# Side-chain substitutions in a minibinder against a DinB superfamily protein

The target is a DinB superfamily protein from Bacteroidota.

Target sequence: MTTEFTQLFSRDLDRLQAEIQAFRKESNLWMTKGDIKNSAGNLCLHLMGNLRTYIGRNMGSYAYVRDRDAEFALKDIPAEIVLNQIKETKALVVATLTQMAPEDLEAPHKEEVFGYAMSNRYFLLHLLAHLSYHLGQINYLRRVLEE

Starting binder sequence: QKKSMTDLLFEALASKSMKALKKFKRELKKAKLSKRVRKYFMKQYRKVAKSIRAARKMGISPGSN

Co-folded model of the target and the binder:
Amino acid sequence: MTTEFTQLFSRDLDRLQAEIQAFRKESNLWMTKGDIKNSAGNLCLHLMGNLRTYIGRNMGSYAYVRDRDAEFALKDIPAEIVLNQIKETKALVVATLTQMAPEDLEAPHKEEVFGYAMSNRYFLLHLLAHLSYHLGQINYLRRVLEE
Amino acid sequence: QKKSMTDLLFEALASKSMKALKKFKRELKKAKLSKRVRKYFMKQYRKVAKSIRAARKMGISPGSN
């Protein structure tokens, strides 16, 4: 299953790269509309912090200090920085997953994020769904802001 | 994998530590960055430094490592 997780995370992180690159106006990365509370840029920072934490740090050996509040509070980051962070996060996720032994997938996740225990395998399914969910939000927000 | 400049910034923000902020500044000096990107990170450095100073004046203990 690590091969399938590696392929799907790699695919969806490439999609995220493409969505950020598709913004014609860089300032739109940091804008919202109507009742939408989070910009595409902040959702992207959130995804990067999420994956660096739960895959890179918790399933691997990456030393990461997460600031979830900053993921939603930082604004107007140059697109070059955001795109590079996606690239680095993809490299971290792929490296972590390719080094996991099969028994590591069935082990309990180090952190009880939702108040109950789950395997690393189950949590990876959650993280993949979470990435795809926010990808869809970013895609629609871009289309609303730029069309 | 090496920590990015963004990871070092988040570390300084989360810890409110002068140690983490100094590490961020040292790595910023070494980094090969465009003028625009360097300016952005210098702005963030000054914001974090100001936040630590303000917390000390209010008697709130910032991170110390």

All complexes were modeled rather than measured, so every binding outcome is a prediction.

## L13I+Y40W

In the starting binder, Leu13 of helix 1 grazed target Asp67, Ala70 and Leu74, while Tyr40 of helix 3 lay against target Ile77, Pro78 and Ile81. Predicted binding with L13I+Y40W improved greatly, and this design became the parent.

Ile13 remained peripheral. Trp40 kept the tyrosine's contacts and added a hydrogen bond to the backbone of target Asp76. An indole offers both a broad nonpolar face and an NH donor, which probably suited this loop, although the two substitutions were not separated.

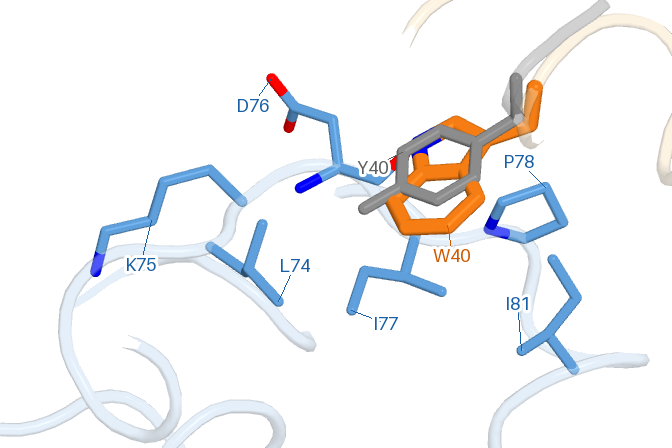
Y40W beside target residues Leu74 to Pro78 and Ile81, with the old side chain gray, the new one orange and the target's residues blue. Dashes in these pictures mark polar contacts in a single prediction; the text counts only contacts that most of the models share.

## W40L

The parent's Trp40 bonded to the target's Asp76 backbone and covered Ile77, Pro78 and Ile81. W40L was a large loss for predicted binding.

The binder could no longer be placed reliably. Leucine is hydrophobic, but smaller and without a side-chain donor, suggesting that nonpolar character alone was insufficient.

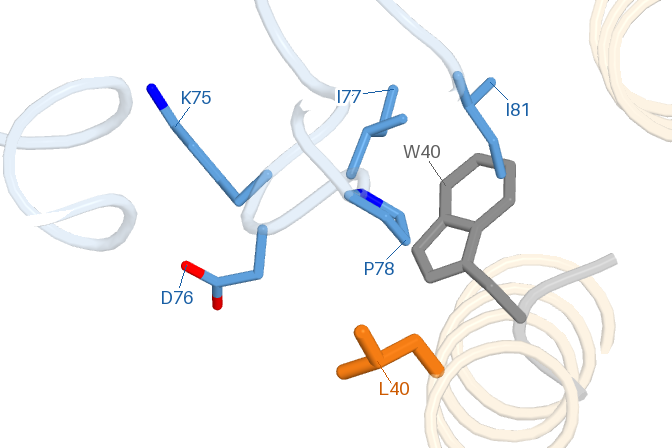
W40L beside target residues Lys75 to Pro78 and Ile81.

## K3N+F10W

Binder Lys3, in the N-terminal loop, rested on target Ala63, and Phe10 in helix 1 met target Ala70, Glu71 and Leu74. Judged from the models, K3N+F10W was a severe setback for binding.

Asn3 hydrogen-bonded to the Ala63 backbone, and Trp10 kept the phenylalanine's partners while also reaching target Leu45. These contacts did not explain the decline.

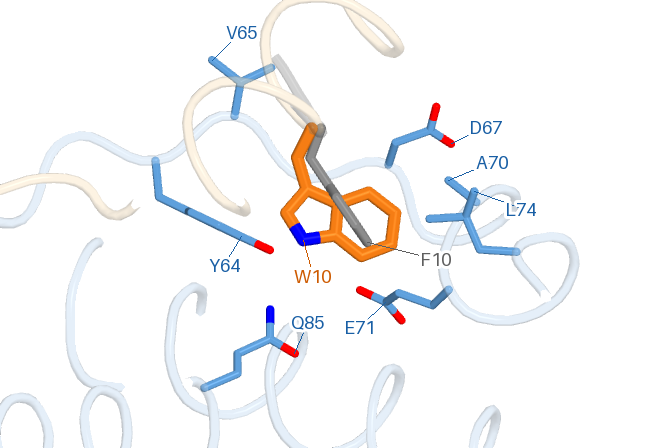
F10W among target residues including Tyr64, Asp67, Ala70, Glu71 and Leu74.

## E11D+F41W

Binder Glu11 in helix 1 lay against target Val65, and Phe41 in helix 3 against target Ile81. For predicted binding to the target, E11D+F41W was highly detrimental.

No dependable arrangement emerged. The shorter aspartate may have fallen short of Val65, or the larger indole may have fitted poorly beside Ile81.

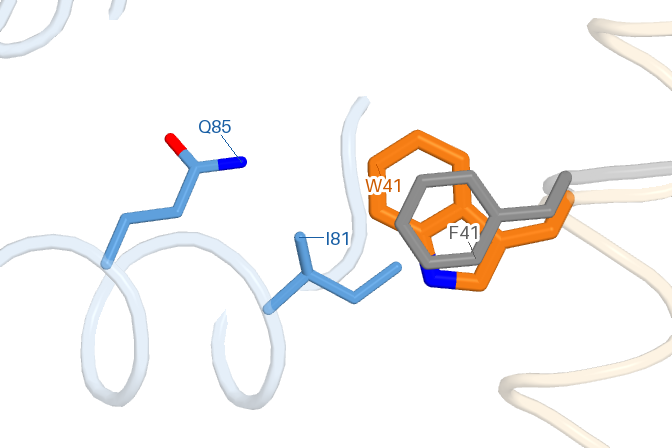
F41W beside target Ile81 and Gln85.

## T6M+F10K

In helix 1 of the parent, Thr6 hydrogen-bonded to target Gln85, and Phe10 contacted target Ala70, Glu71 and Leu74. It appeared that T6M+F10K left predicted affinity lower.

Met6 settled against target Ile81 and Gln85, but Lys10 only brushed target Tyr64 and Gln85. Binder Gln1, Lys3 and Asp7 also lost interactions, despite gains in helix 3. A charged side chain may have been a poor replacement on the largely nonpolar patch that Phe10 had covered.

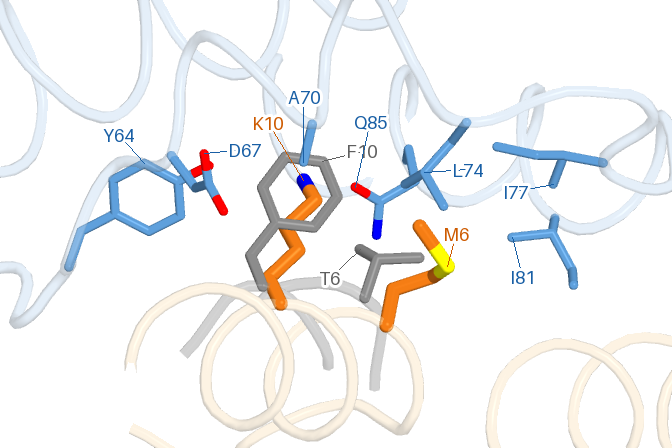
F10K and T6M among target residues including Tyr64, Ala70, Leu74, Ile81 and Gln85.

## F10I+V37A+P62G

Binder Phe10 still faced target Ala70, Glu71 and Leu74. Val37 in helix 3 touched target Glu80 and Ile81, while Pro62, in the binder's C-terminal loop, had no lasting partner. Modeled binding with F10I+V37A+P62G improved, and this design became the parent.

Ile10 now leaned on target Asp67, Ala37 retained Ile81, and Gly62 stayed free. Binder Trp40 reached target Leu74, and Lys3 gained a hydrogen bond to the target's Ala63 backbone. Smaller side chains may have let the helices seat better, but no single substitution could be credited.

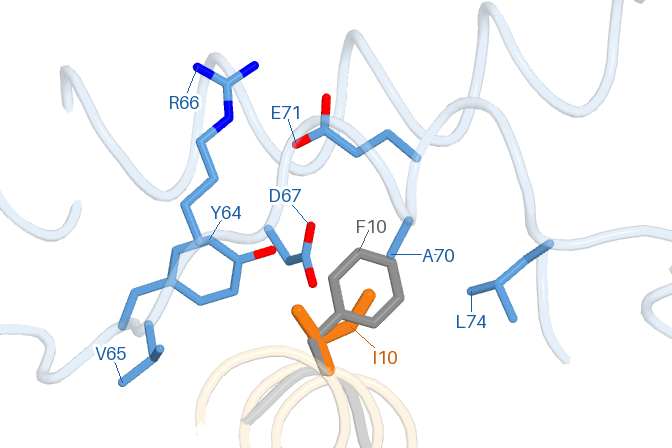
F10I beside target residues Tyr64 to Asp67, Ala70, Glu71 and Leu74.

## R36W

Binder Arg36 in helix 3 formed a salt bridge with target Glu26 and lay along target Pro78. R36W was a loss for computed binding.

Trp36 scarcely reached Pro78, and binder Ile13 lost contact with target Ala70. The likely cost was the salt bridge, which a neutral indole cannot form.

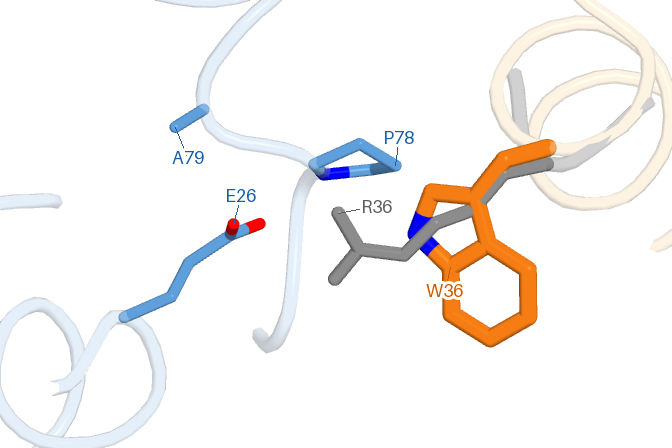
R36W beside target Glu26, Pro78 and Ala79.

## K3H+F41R

The parent's Lys3 touched target Ala63 and bonded to its backbone, while Phe41 rested on target Ile81. Read from the models, K3H+F41R was a major loss for binding.

The binder's position became uncertain. Placing a charge against nonpolar Ile81 was a plausible cause, though His3 may have contributed.

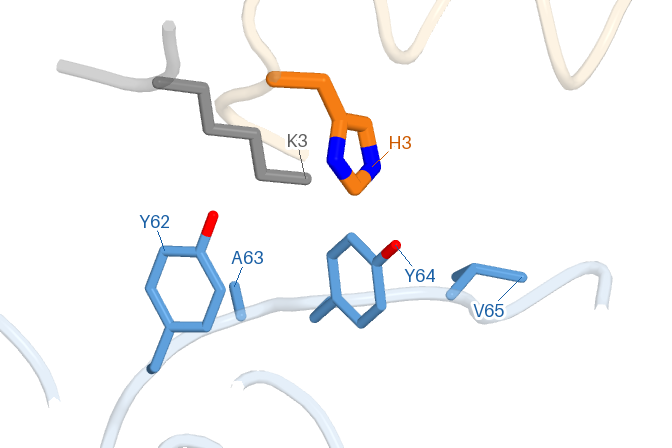
K3H beside target residues Tyr62 to Val65.

## I10L+A14I+F41Q

Binder Ile10 and Ala14, a turn apart in helix 1, both contacted target Asp67, and Phe41 contacted target Ile81. For expected binding to the target, I10L+A14I+F41Q was strongly detrimental.

The binder shifted. Leu10 moved to target Tyr64, Ile14 met Tyr64 and Val65, and Gln41 stayed on Ile81. Binder Thr6, Ser34 and Ala37 gained interactions, but Lys3 left target Ala63 and Asp7 left Tyr64. Extra bulk at position 14 may have displaced helix 1, and polar glutamine may have suited Ile81 poorly.

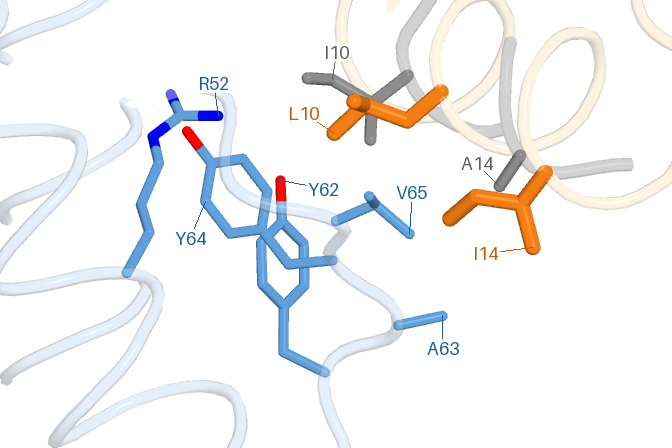
I10L and A14I near target Arg52 and Tyr62 to Val65, with the old binder laid onto the new pose.

## W40I

In this parent, Trp40 lay against target Leu74, Ile77 and Pro78 and bonded to the backbone of Lys75 and Asp76. W40I evidently left predicted affinity far lower.

As with leucine, the model gave no trustworthy placement. An aliphatic side chain presumably replaced neither the indole's surface nor its hydrogen bonding.

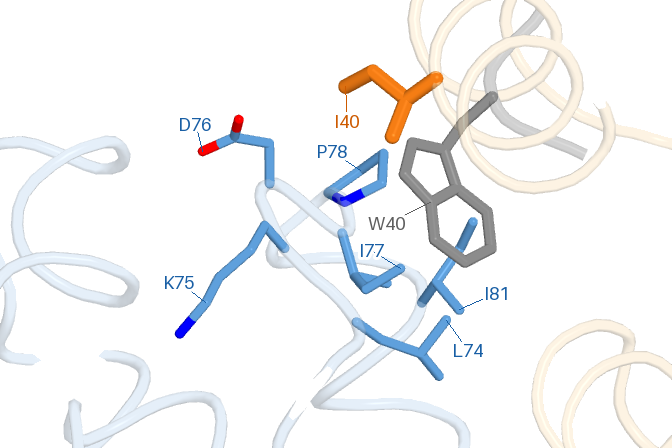
W40I beside target residues Leu74 to Pro78 and Ile81.

## I10Y+A37W

Binder Ile10 touched target Asp67, and Ala37 touched target Ile81. Predicted binding with I10Y+A37W worsened sharply.

No reliable complex was obtained. Large rings on both helices may have crowded the interface, although either substitution alone could have been responsible.

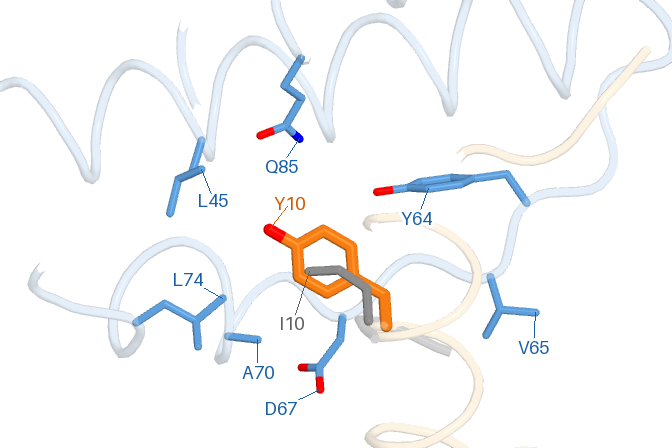
I10Y among target residues including Tyr64, Asp67, Ala70 and Leu74.

## F41K

The parent's Phe41 lay against target Ile81. F41K was a large loss for modeled binding.

The binder lacked a well-defined position, and this time the effect belonged to position 41 alone. A flexible, charged lysine probably could not replace the ring against Ile81. Phe41 may also have supported the binder's own fold.

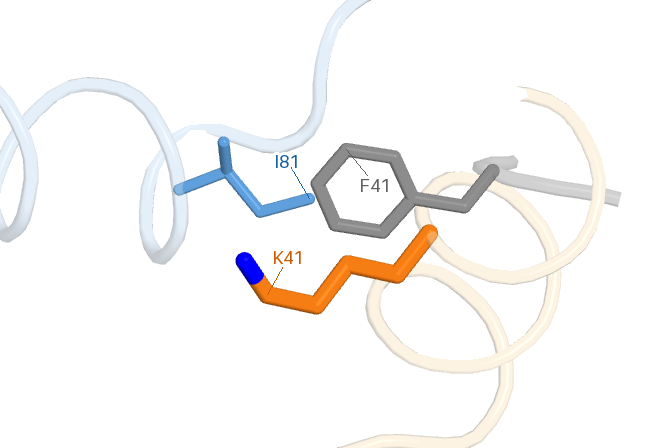
F41K beside target Ile81.

## D7L+E11I+F41Y

Binder Asp7 in helix 1 formed a salt bridge with target Arg52, hydrogen-bonded to target Tyr62, and lay against Tyr62 and Tyr64. Glu11 touched target Val65, and Phe41 touched target Ile81. On the computed evidence, D7L+E11I+F41Y was a heavy loss for binding.

The complex could not be modeled with confidence. Leucine can make neither of the aspartate's polar interactions, a likely penalty, but Ile11 or the added hydroxyl of Tyr41 could also have mattered.

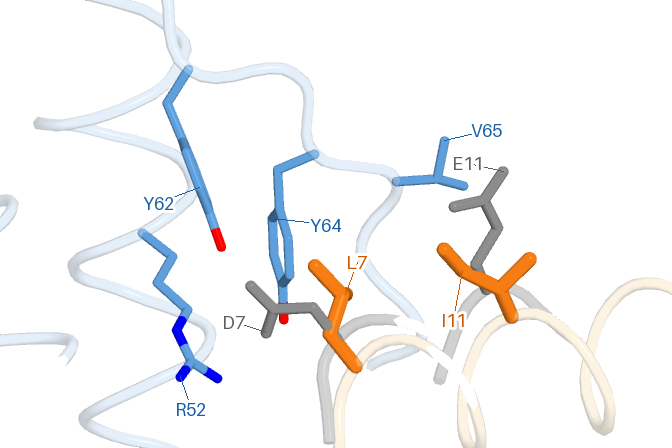
D7L and E11I beside target Arg52, Tyr62, Tyr64 and Val65.

## I10L+W40F

Binder Ile10 contacted target Asp67, while Trp40 lay along the target's loop from Leu74 to Pro78, bonding to its backbone. For predicted binding, I10L+W40F was very detrimental.

Leu10 made only glancing contacts. Phe40 covered target Ile77, Pro78 and Ile81, but lost Leu74 and the backbone hydrogen bonds. This suggested that an aromatic ring preserved the placement without supplying everything the indole did, though Leu10 may have shared the blame.

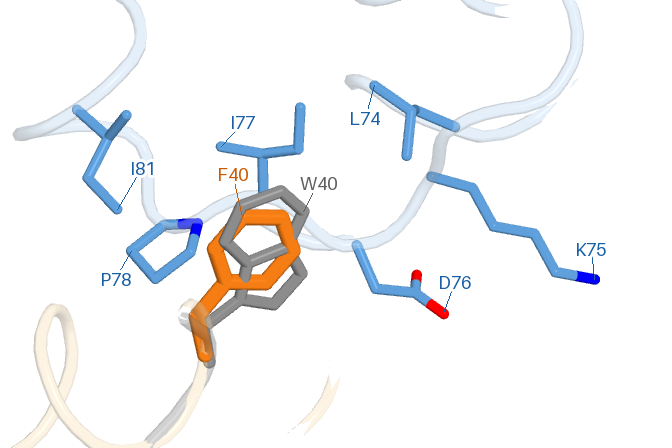
W40F beside target residues Leu74 to Pro78 and Ile81.

## S4R

Ser4, in the binder's N-terminal loop, hydrogen-bonded to target Glu88. It appeared that S4R left expected affinity much lower.

No convincing placement remained. Although arginine might have paired with Glu88, the site may have been too confined for it, or target Arg52 may have repelled it.

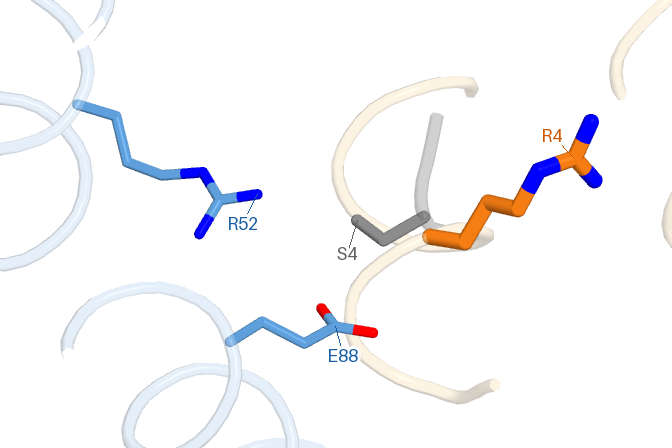
S4R beside target Arg52 and Glu88, with the variant laid onto the earlier design's pose.

## T6M

In this parent, Thr6 only skimmed target Ile81 and Gln85. Computed binding with T6M improved, and this design became the parent.

Met6 rested against both residues. Binder Ala37 gained contact with target Glu80, while Ile13 lost target Ala70. The longer, flexible side chain probably filled space that threonine had left open. This pointed to Lys10 as the likelier liability in T6M+F10K, although that design had a different parent.

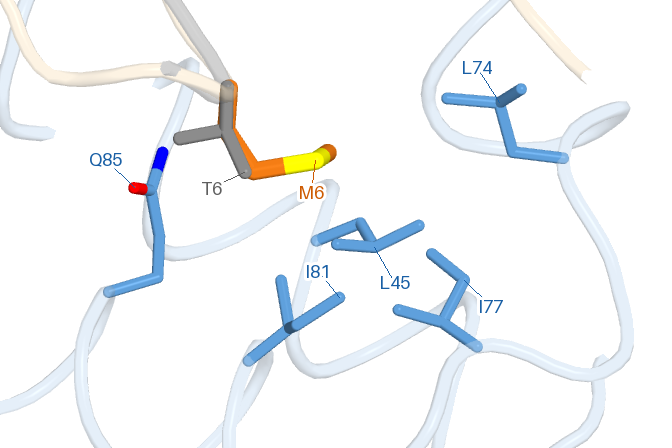
T6M among target Leu45, Leu74, Ile77, Ile81 and Gln85.

## S4H+M6V+A37I

Binder Ser4 bonded to target Glu88, Met6 lay against target Ile81 and Gln85, and Ala37 touched target Glu80 and Ile81. S4H+M6V+A37I was a large loss for predicted binding.

His4 hydrogen-bonded to target Asn84 instead and leaned on Gln85 and Glu88. Val6 hardly reached the methionine's partners, while Ile37 added target Pro78. Binder Gln1 lost its backbone hydrogen bonds to target Glu88 and Leu92. A loosened N-terminus and poorer filling at position 6 may have outweighed the gains.

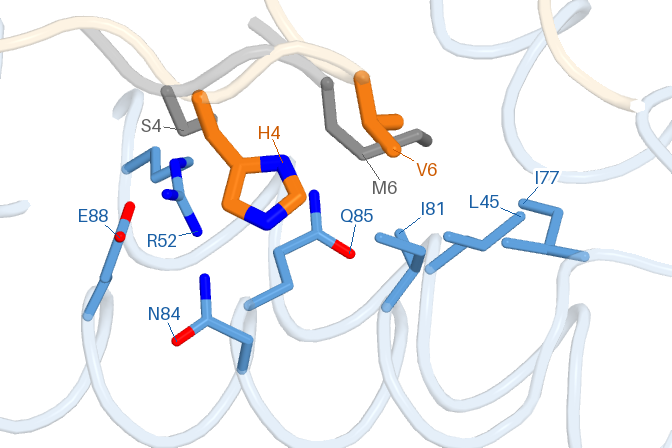
S4H and M6V among target residues including Ile81, Asn84, Gln85 and Glu88.

## The final design

The best design carried T6M+F10I+L13I+V37A+Y40W+P62G. Its interface was modeled with confidence, and it was predicted to bind far better than the starting binder.

Final binder sequence: QKKSMMDLLIEAIASKSMKALKKFKRELKKAKLSKRARKWFMKQYRKVAKSIRAARKMGISGGSN

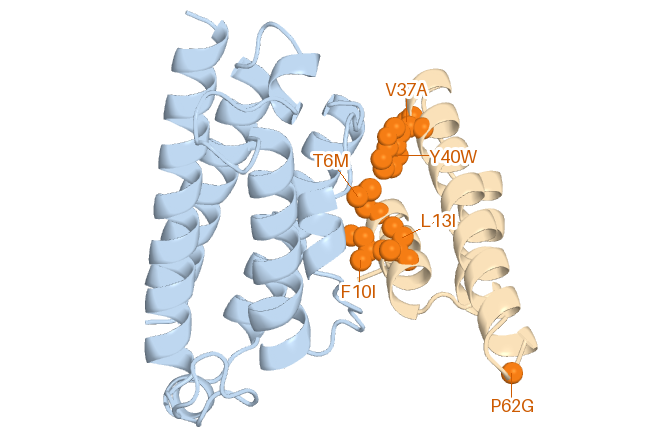
The final complex, with the target pale blue, the binder pale orange and the side chains that differ from the start as orange spheres.

## What the target wants from a binder

The predictions favored a nonpolar core around target Ile81 and the preceding loop. Binder position 40 did best with tryptophan, which covered target Leu74, Ile77, Pro78 and Ile81 and bonded to the Asp76 backbone. Position 6 favored methionine, long enough to reach target Ile81 and Gln85. Position 41 favored phenylalanine: every design replacing it fared much worse, although only lysine was tested alone.

Polar interactions flanked this core. The models favored binder Arg36 opposite target Glu26, and a small hydrogen-bonding serine at position 4 opposite target Glu88. The best design also kept binder Asp7 against target Arg52 and Tyr62, Lys3 on target Ala63, and Gln1 bonded to the backbone of target Glu88 and Leu92, though none of these was tested in isolation.

The predictions argued against aliphatic residues at binder position 40, positive charge at 41, large side chains at 4, and removing the salt bridge at 36. More tentatively, since the evidence came from combined substitutions, they favored isoleucine at 10 and alanine at 14 and 37 over bulkier choices.